Student: The target is an HPt domain-containing protein.

Target sequence: MINPNKNNEPLDLTYLRDMSGDSAEFIIEMLDLFKAQTPLYIADLGDAIAAKDWPRASGCAHKIKPTFAYVGREDAKEHMQMMERNARELTDVDQLPAAYEEICKFADVLYQQLDQAKANLQK

Starting minibinder: SEEQLRKMAEFIAAMLGADPDAVYRLLSGEEDPDEFPFDPNSPESSAIAKRLLRRQRRYLKENQ

Here is the predicted structure of the unmutated complex.
Amino acid sequence: MINPNKNNEPLDLTYLRDMSGDSAEFIIEMLDLFKAQTPLYIADLGDAIAAKDWPRASGCAHKIKPTFAYVGREDAKEHMQMMERNARELTDVDQLPAAYEEICKFADVLYQQLDQAKANLQK
Amino acid sequence: SEEQLRKMAEFIAAMLGADPDAVYRLLSGEEDPDEFPFDPNSPESSAIAKRLLRRQRRYLKENQ
């Protein structure tokens, strides 16, 4: 379950700092890549759910799942793991459209937080 | 370090939906980034990934 209270906290970039040797330039490019690619995966997930293509939806959720962990949102990773599992096992698939809407709301907030994190790194 | 390079490869691969070993070979200089089969439907992501790959390769060269 996505925890909206974490939306008011700074992103935990520990993983990205560890990978980059704490280099602002590397971290900024890693965040740029995330922000460029994640909306495409989320859109594909939405298309799969709308088509009731549950194997495709599970594959999309699988791809999105680790990306949220890299930006410190383990709650969103766990939400994607639930969506992946349910689509794979055909369990509660009637609830996947609502779960998708939750991800879209979360993503809108996340993108603003990414922009703020980039701005802070450029100081 | 080699450990940081492997973690970077895993990050880029996760973002691109690619094989982490293939990305690692690009980062370590064993393959040419221009020959990597980036998804043509993701031109912005491909461009950013190429810049990140080239930055990492340059960093390795400068810190030998």

Tutor: All the structures and outcomes here are computed predictions, with no experimental check.

Student: What does L52N do to the starting binder?

Tutor: It ranks far worse. Leu52, in the binder's third helix, rests against target Phe26, Glu29 and Met30. With asparagine, the binder cannot be placed reliably, probably because a polar amide suits this greasy patch poorly.

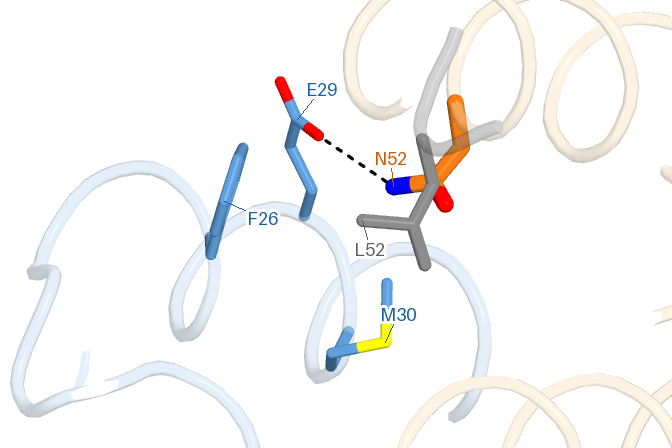
L52N beside target Phe26, Glu29 and Met30, with the old side chain gray, the new one orange and target residues blue. Only one of the repeated predictions is pictured each time, with dashes for its possible hydrogen bonds; the text goes by what most predictions agree on, which may be fewer bonds.

Student: And S45V, in the same helix?

Tutor: Predicted binding is improved, and this becomes the baseline. Serine touches target Gln37 and hydrogen-bonds to it. Valine gives up the bond but contacts both Gln37 and Ala36, suggesting that nonpolar coverage is worth more here. The backbone of binder Ala14 also gains a hydrogen bond to target Tyr41.

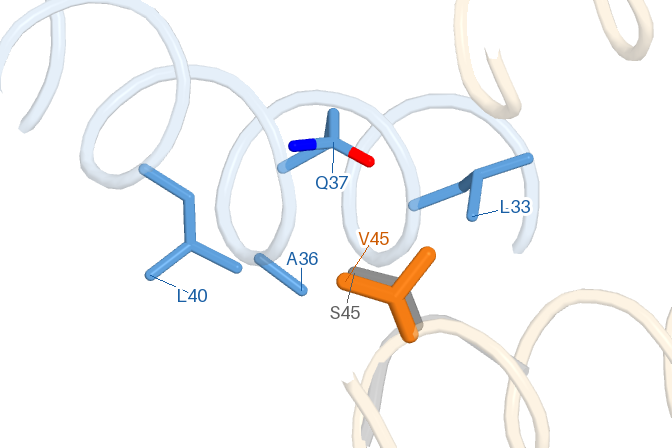
S45V with target Leu33, Ala36, Gln37 and Leu40.

Student: How does K7Y/F11L/V45H/I48F fare?

Tutor: It ranks far below the baseline. Binder Lys7 and Phe11 normally meet target Met19, with Phe11 also reaching Leu16, Met30 and Tyr70, while binder Val45 and Ile48 lie along target Asp32, Leu33, Ala36 and Gln37. Shrinking Phe11 while enlarging the others may spoil the fit, but there is no trustworthy structure to inspect.

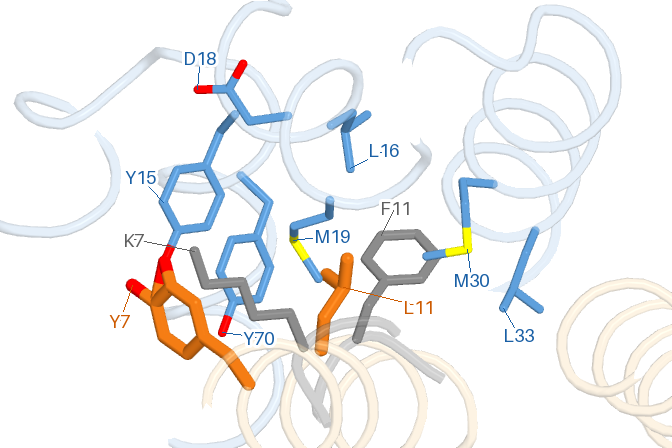
F11L and K7Y near target Leu16, Met19, Met30 and Tyr70.

Student: What about E44R/I48V/A49L/L52F?

Tutor: Predicted affinity decreases sharply. Binder position 44 loses target Ala36, and the shorter Val48 loses Asp32 and Leu33. Leu49 only grazes target Leu33, as alanine does. Phe52 keeps target Glu29 and Met30, but both it and binder Arg55 lose Phe26. The third helix seems to fit less closely, though no single change can be blamed.

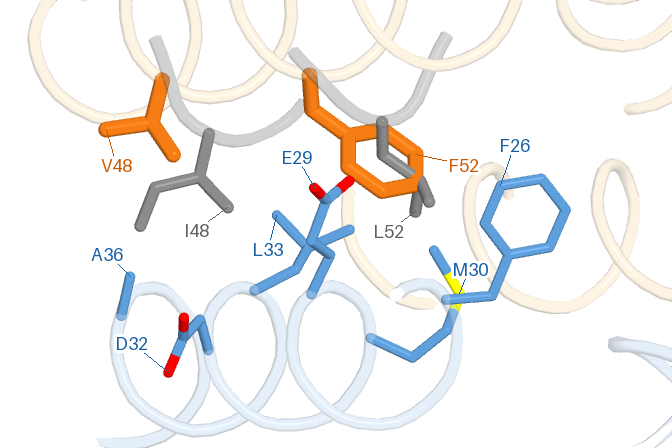
L52F and I48V with target Phe26, Glu29, Met30, Asp32 and Leu33.

Student: And M8Y/S42F/I48N/L52Y?

Tutor: This design ranks far worse, with no dependable binding arrangement. Binder Met8 and Leu52 share target Phe26 and Met30, so two tyrosines might crowd that spot. Asn48 also puts a polar group where isoleucine covers target Leu33.

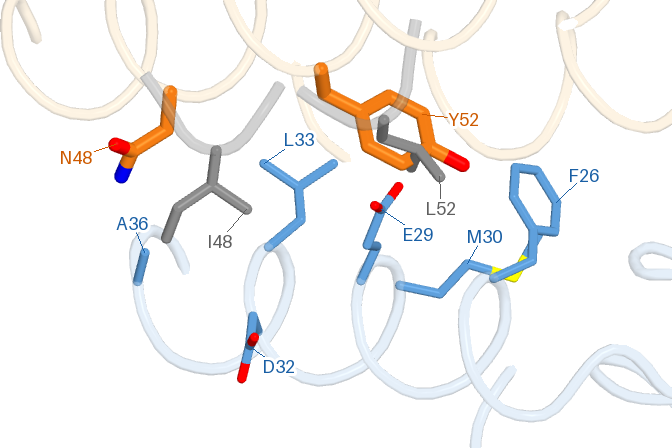
L52Y and I48N near target Phe26, Met30, Asp32 and Leu33.

Student: What happens with E3R/E10D/S42R/A47R?

Tutor: The set is predicted to stabilize the complex, and all four changes join S45V in the baseline. In a binder loop, Ser42 only brushes target Leu40, whereas Arg42 lies against it and forms a salt bridge with Asp44. Binder positions 3 and 47 make no lasting contact, and position 10 still skims target Tyr70. Binder Ala49 settles onto target Leu33, while binder Glu44 leaves Ala36. Arg42 is the most visible explanation, but it is not tested alone.

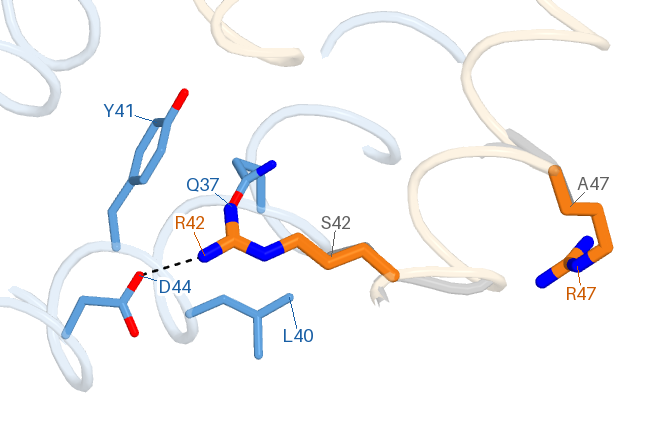
S42R and A47R with target Gln37, Leu40, Tyr41 and Asp44.

Student: How does M8R/A14D/R42Q/I48K compare?

Tutor: Predicted binding is essentially unchanged, so the baseline stays. Arg8 trades target Phe26 for Met19, hydrogen-bonding to its backbone. Asp14 adds contact with target Pro66 and a hydrogen bond to Tyr70. Gln42 loses the salt bridge but bonds to target Gln37, and Lys48 keeps isoleucine's partners. Gains and losses may cancel.

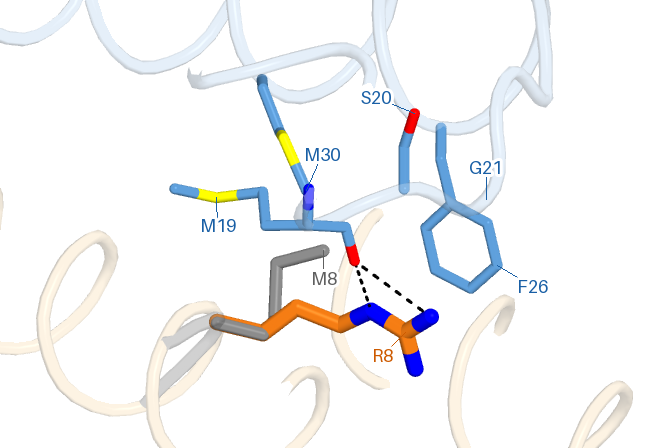
M8R beside target Met19, Phe26 and Met30.

Student: What about Y59W alone?

Tutor: It ranks about the same and is not kept. Either ring leans on target Phe26, so the larger one apparently adds little.

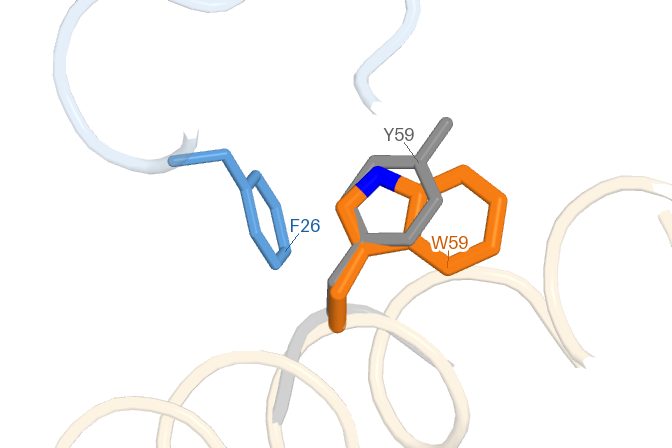
Y59W beside target Phe26.

Student: And R3K/V45K/A49L/R55W?

Tutor: Predicted binding is greatly reduced. Trp55 touches target Ser23, Glu25 and Phe26 and hydrogen-bonds to Glu25, but lacks arginine's salt bridge to Glu29. Lys45 loses valine's close fit on target Ala36 and Gln37, and Leu49 loses Leu33. Binder Arg42 also lets go of its partners, suggesting a disturbance beyond the changed sites.

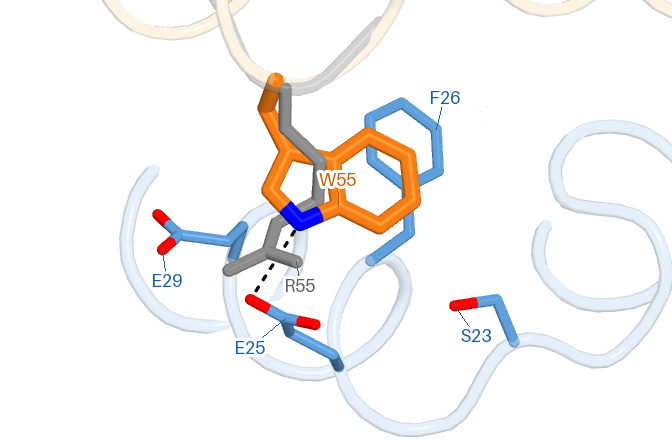
R55W with target Ser23, Glu25, Phe26 and Glu29.

Student: What does L52M do?

Tutor: It is predicted to destabilize the complex. Methionine keeps target Glu29 and Met30 but exchanges Phe26 for Leu33. Binder Met8 loses target Met30, and binder Ala49 loses Leu33, although binder Arg51 gains a salt bridge to Glu29. Since this is a single change, it suggests that leucine's branched shape matters as well as its greasiness.

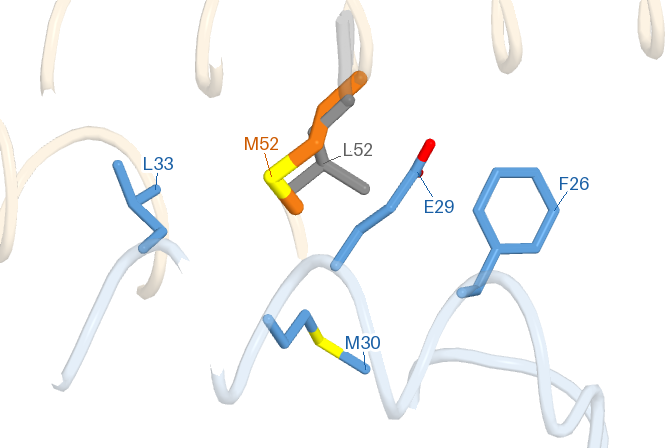
L52M among target Phe26, Glu29, Met30 and Leu33.

Student: How about K7M/M8Q/A22D/Y59F?

Tutor: That design ranks worse. Met7 spreads over target Tyr15, Asp18 and Met19 but forfeits lysine's salt bridge to Asp18. Gln8 bonds to the backbone of target Met19 and leaves Met30, while Phe59 slips off target Phe26. Binder position 22 stays out of contact. Any of these losses could contribute.

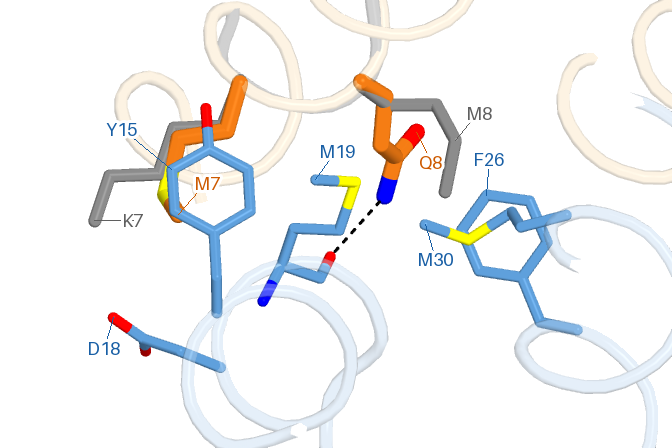
M8Q and K7M near target Tyr15, Asp18, Met19, Phe26 and Met30.

Student: And D10M/I48K/L52M/R55K?

Tutor: Predicted affinity decreases steeply. Lys55 forms salt bridges with target Glu25 and Glu29, yet binder positions 52, 55 and 59 all lose target Phe26. Lys48 shifts from target Asp32 toward Ala36, and Met10 makes only glancing contact. An extra charge pair seemingly cannot make up for uncovering that ring.

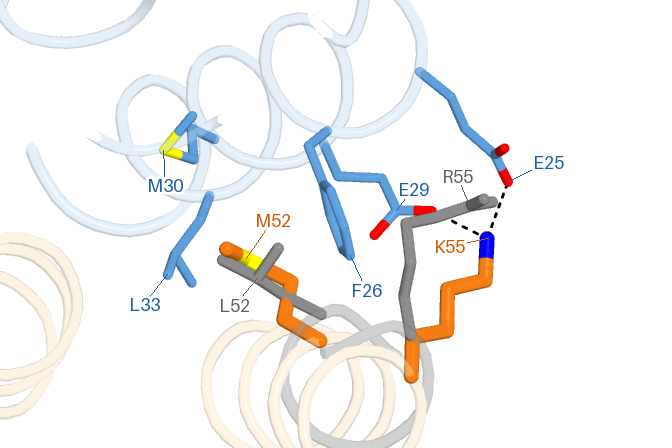
L52M and R55K with target Glu25, Phe26, Glu29 and Met30.

Student: What comes of K7S/I48R/R51K/Q56V?

Tutor: Predicted binding is reduced. Ser7 still touches target Met19 but loses the Asp18 salt bridge, while Arg48 gains one with target Asp32. Binder Lys51 and Val56 keep the old contacts with target Glu29 and Phe26, respectively, but binder Met8 leaves Phe26. The losses on the first helix may outweigh the gain.

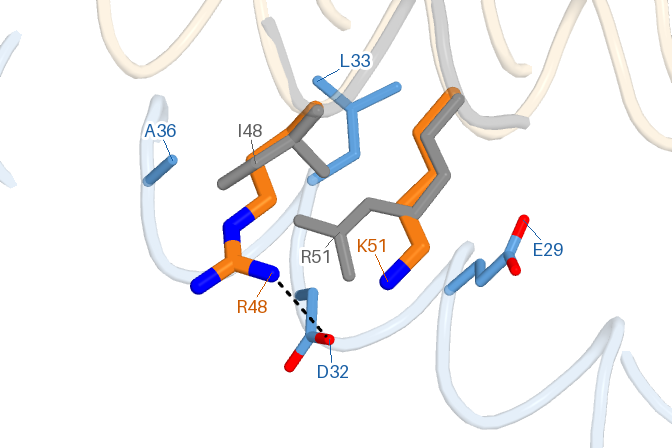
I48R and R51K near target Glu29, Asp32 and Leu33.

Student: What about D10S/F11Y/R42G/R51F?

Tutor: It ranks far worse. Tyr11 keeps phenylalanine's partners, adding target Met19 and a hydrogen bond to the Met30 backbone. Binder Ser10 remains peripheral, and Phe51 still meets target Glu29. Gly42, however, has no side chain to reach target Leu40 or Asp44 and may loosen the loop, a plausible cost that this design doesn't isolate.

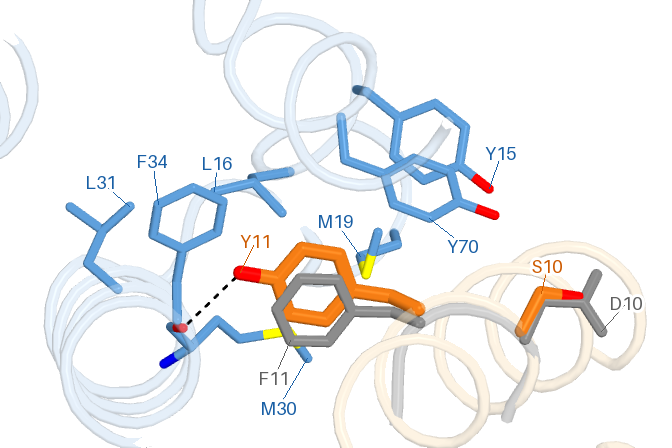
F11Y and D10S with target Tyr15, Leu16, Met19, Met30 and Tyr70.

Student: And L27I?

Tutor: Predicted affinity is about level, and the baseline stays. This position in the binder's second helix has no persistent target contact with either side chain.

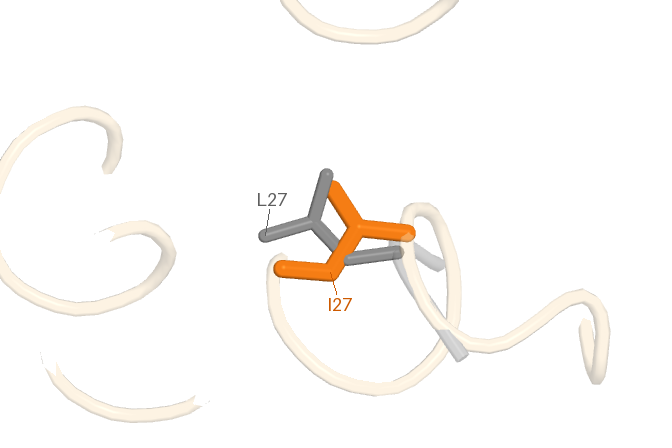
L27I, with no target residue near enough to draw.

Student: What does R51K do by itself?

Tutor: Predicted binding is effectively unchanged, and the binder keeps Arg51. Both long, positive side chains lie against target Glu29, so they appear interchangeable here.

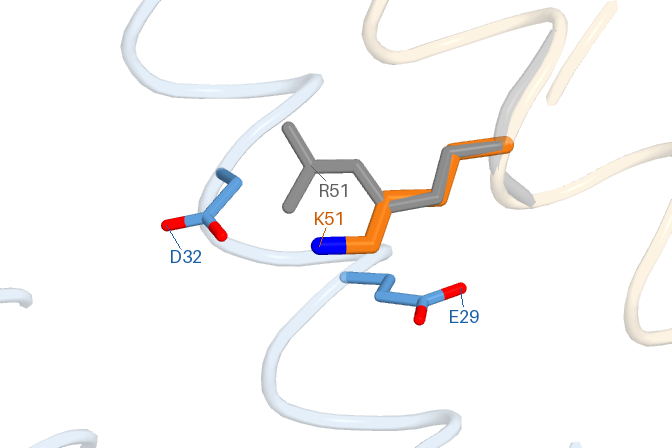
R51K beside target Glu29 and Asp32.

Student: How does F11Y/R42Y/L52M/Y59L fare?

Tutor: It ranks worse. Tyr11 again bonds to the backbone of target Met30, and Tyr42 keeps target Leu40 without the Asp44 salt bridge. Binder Met52, Gln56 and Leu59 all lose target Phe26. Because L52M alone also ranks worse, the other changes are hard to judge.

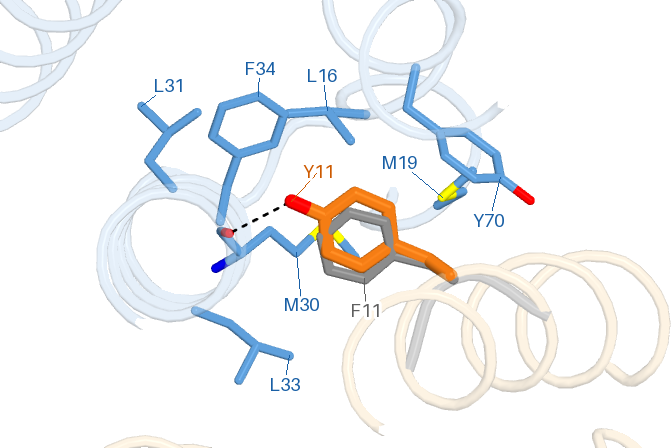
F11Y among target Leu16, Met19, Met30 and Tyr70.

Student: And Q4Y/M15Q/V45N/Y59W?

Tutor: The design ranks far worse, and its placement on the target is uncertain. In the baseline, binder Gln4 bonds to the backbone of target Asp18, and binder Met15 nestles against target Leu33, Phe34 and Thr67. Polar amides at positions 15 and 45 may weaken the nonpolar fit. Y59W is neutral alone, which points to the other changes or the combination.

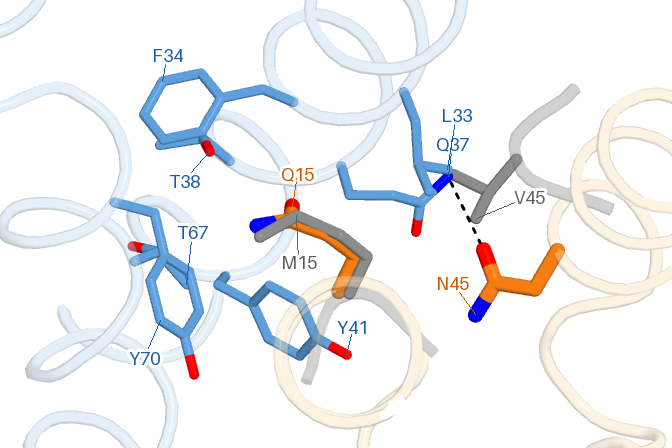
M15Q and V45N near target Leu33, Phe34, Gln37, Tyr41 and Thr67.

Student: Which design ranks best overall?

Tutor: The one carrying E3R/E10D/S42R/S45V/A47R, which ranks far better than the start and has a confidently predicted interface.

Its sequence: SERQLRKMADFIAAMLGADPDAVYRLLSGEEDPDEFPFDPNRPEVSRIAKRLLRRQRRYLKENQ

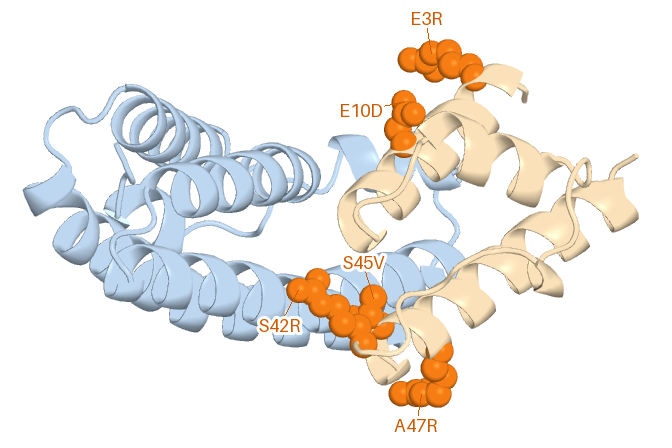
The final complex, with the target pale blue, the binder pale orange and side chains that differ from the start as orange spheres.

Student: So what does this target want from a binder?

Tutor: The predictions favor a closely fitted nonpolar core on two binder helices. On the first, Met8 covers target Phe26 and Met30, Phe11 meets target Leu16, Met30 and Tyr70, and Met15 meets target Leu33, Phe34 and Thr67. On the third, single changes give the clearest evidence: valine over serine at 45, and leucine over methionine or asparagine at 52. Binder Ile48 and the small Ala49 sit against target Leu33, while binder Leu52, Arg55, Gln56 and tyrosine or tryptophan at 59 surround target Phe26.

Around that core, the favored design pairs binder Lys7, Arg42 and Arg55 with target Asp18, Asp44 and Glu29, respectively, and offers backbone hydrogen bonds from positions 14, 15 and 17 to target Tyr41. Conservative swaps at binder positions 27 and 51 are tolerated.

The predictions argue against uncovering target Phe26, reshaping several core side chains at once, or dropping salt bridges without compensation, though much of that evidence comes from combined changes. An added hydrogen bond or charge pair often fails to improve predicted binding when nonpolar contact is lost along with it.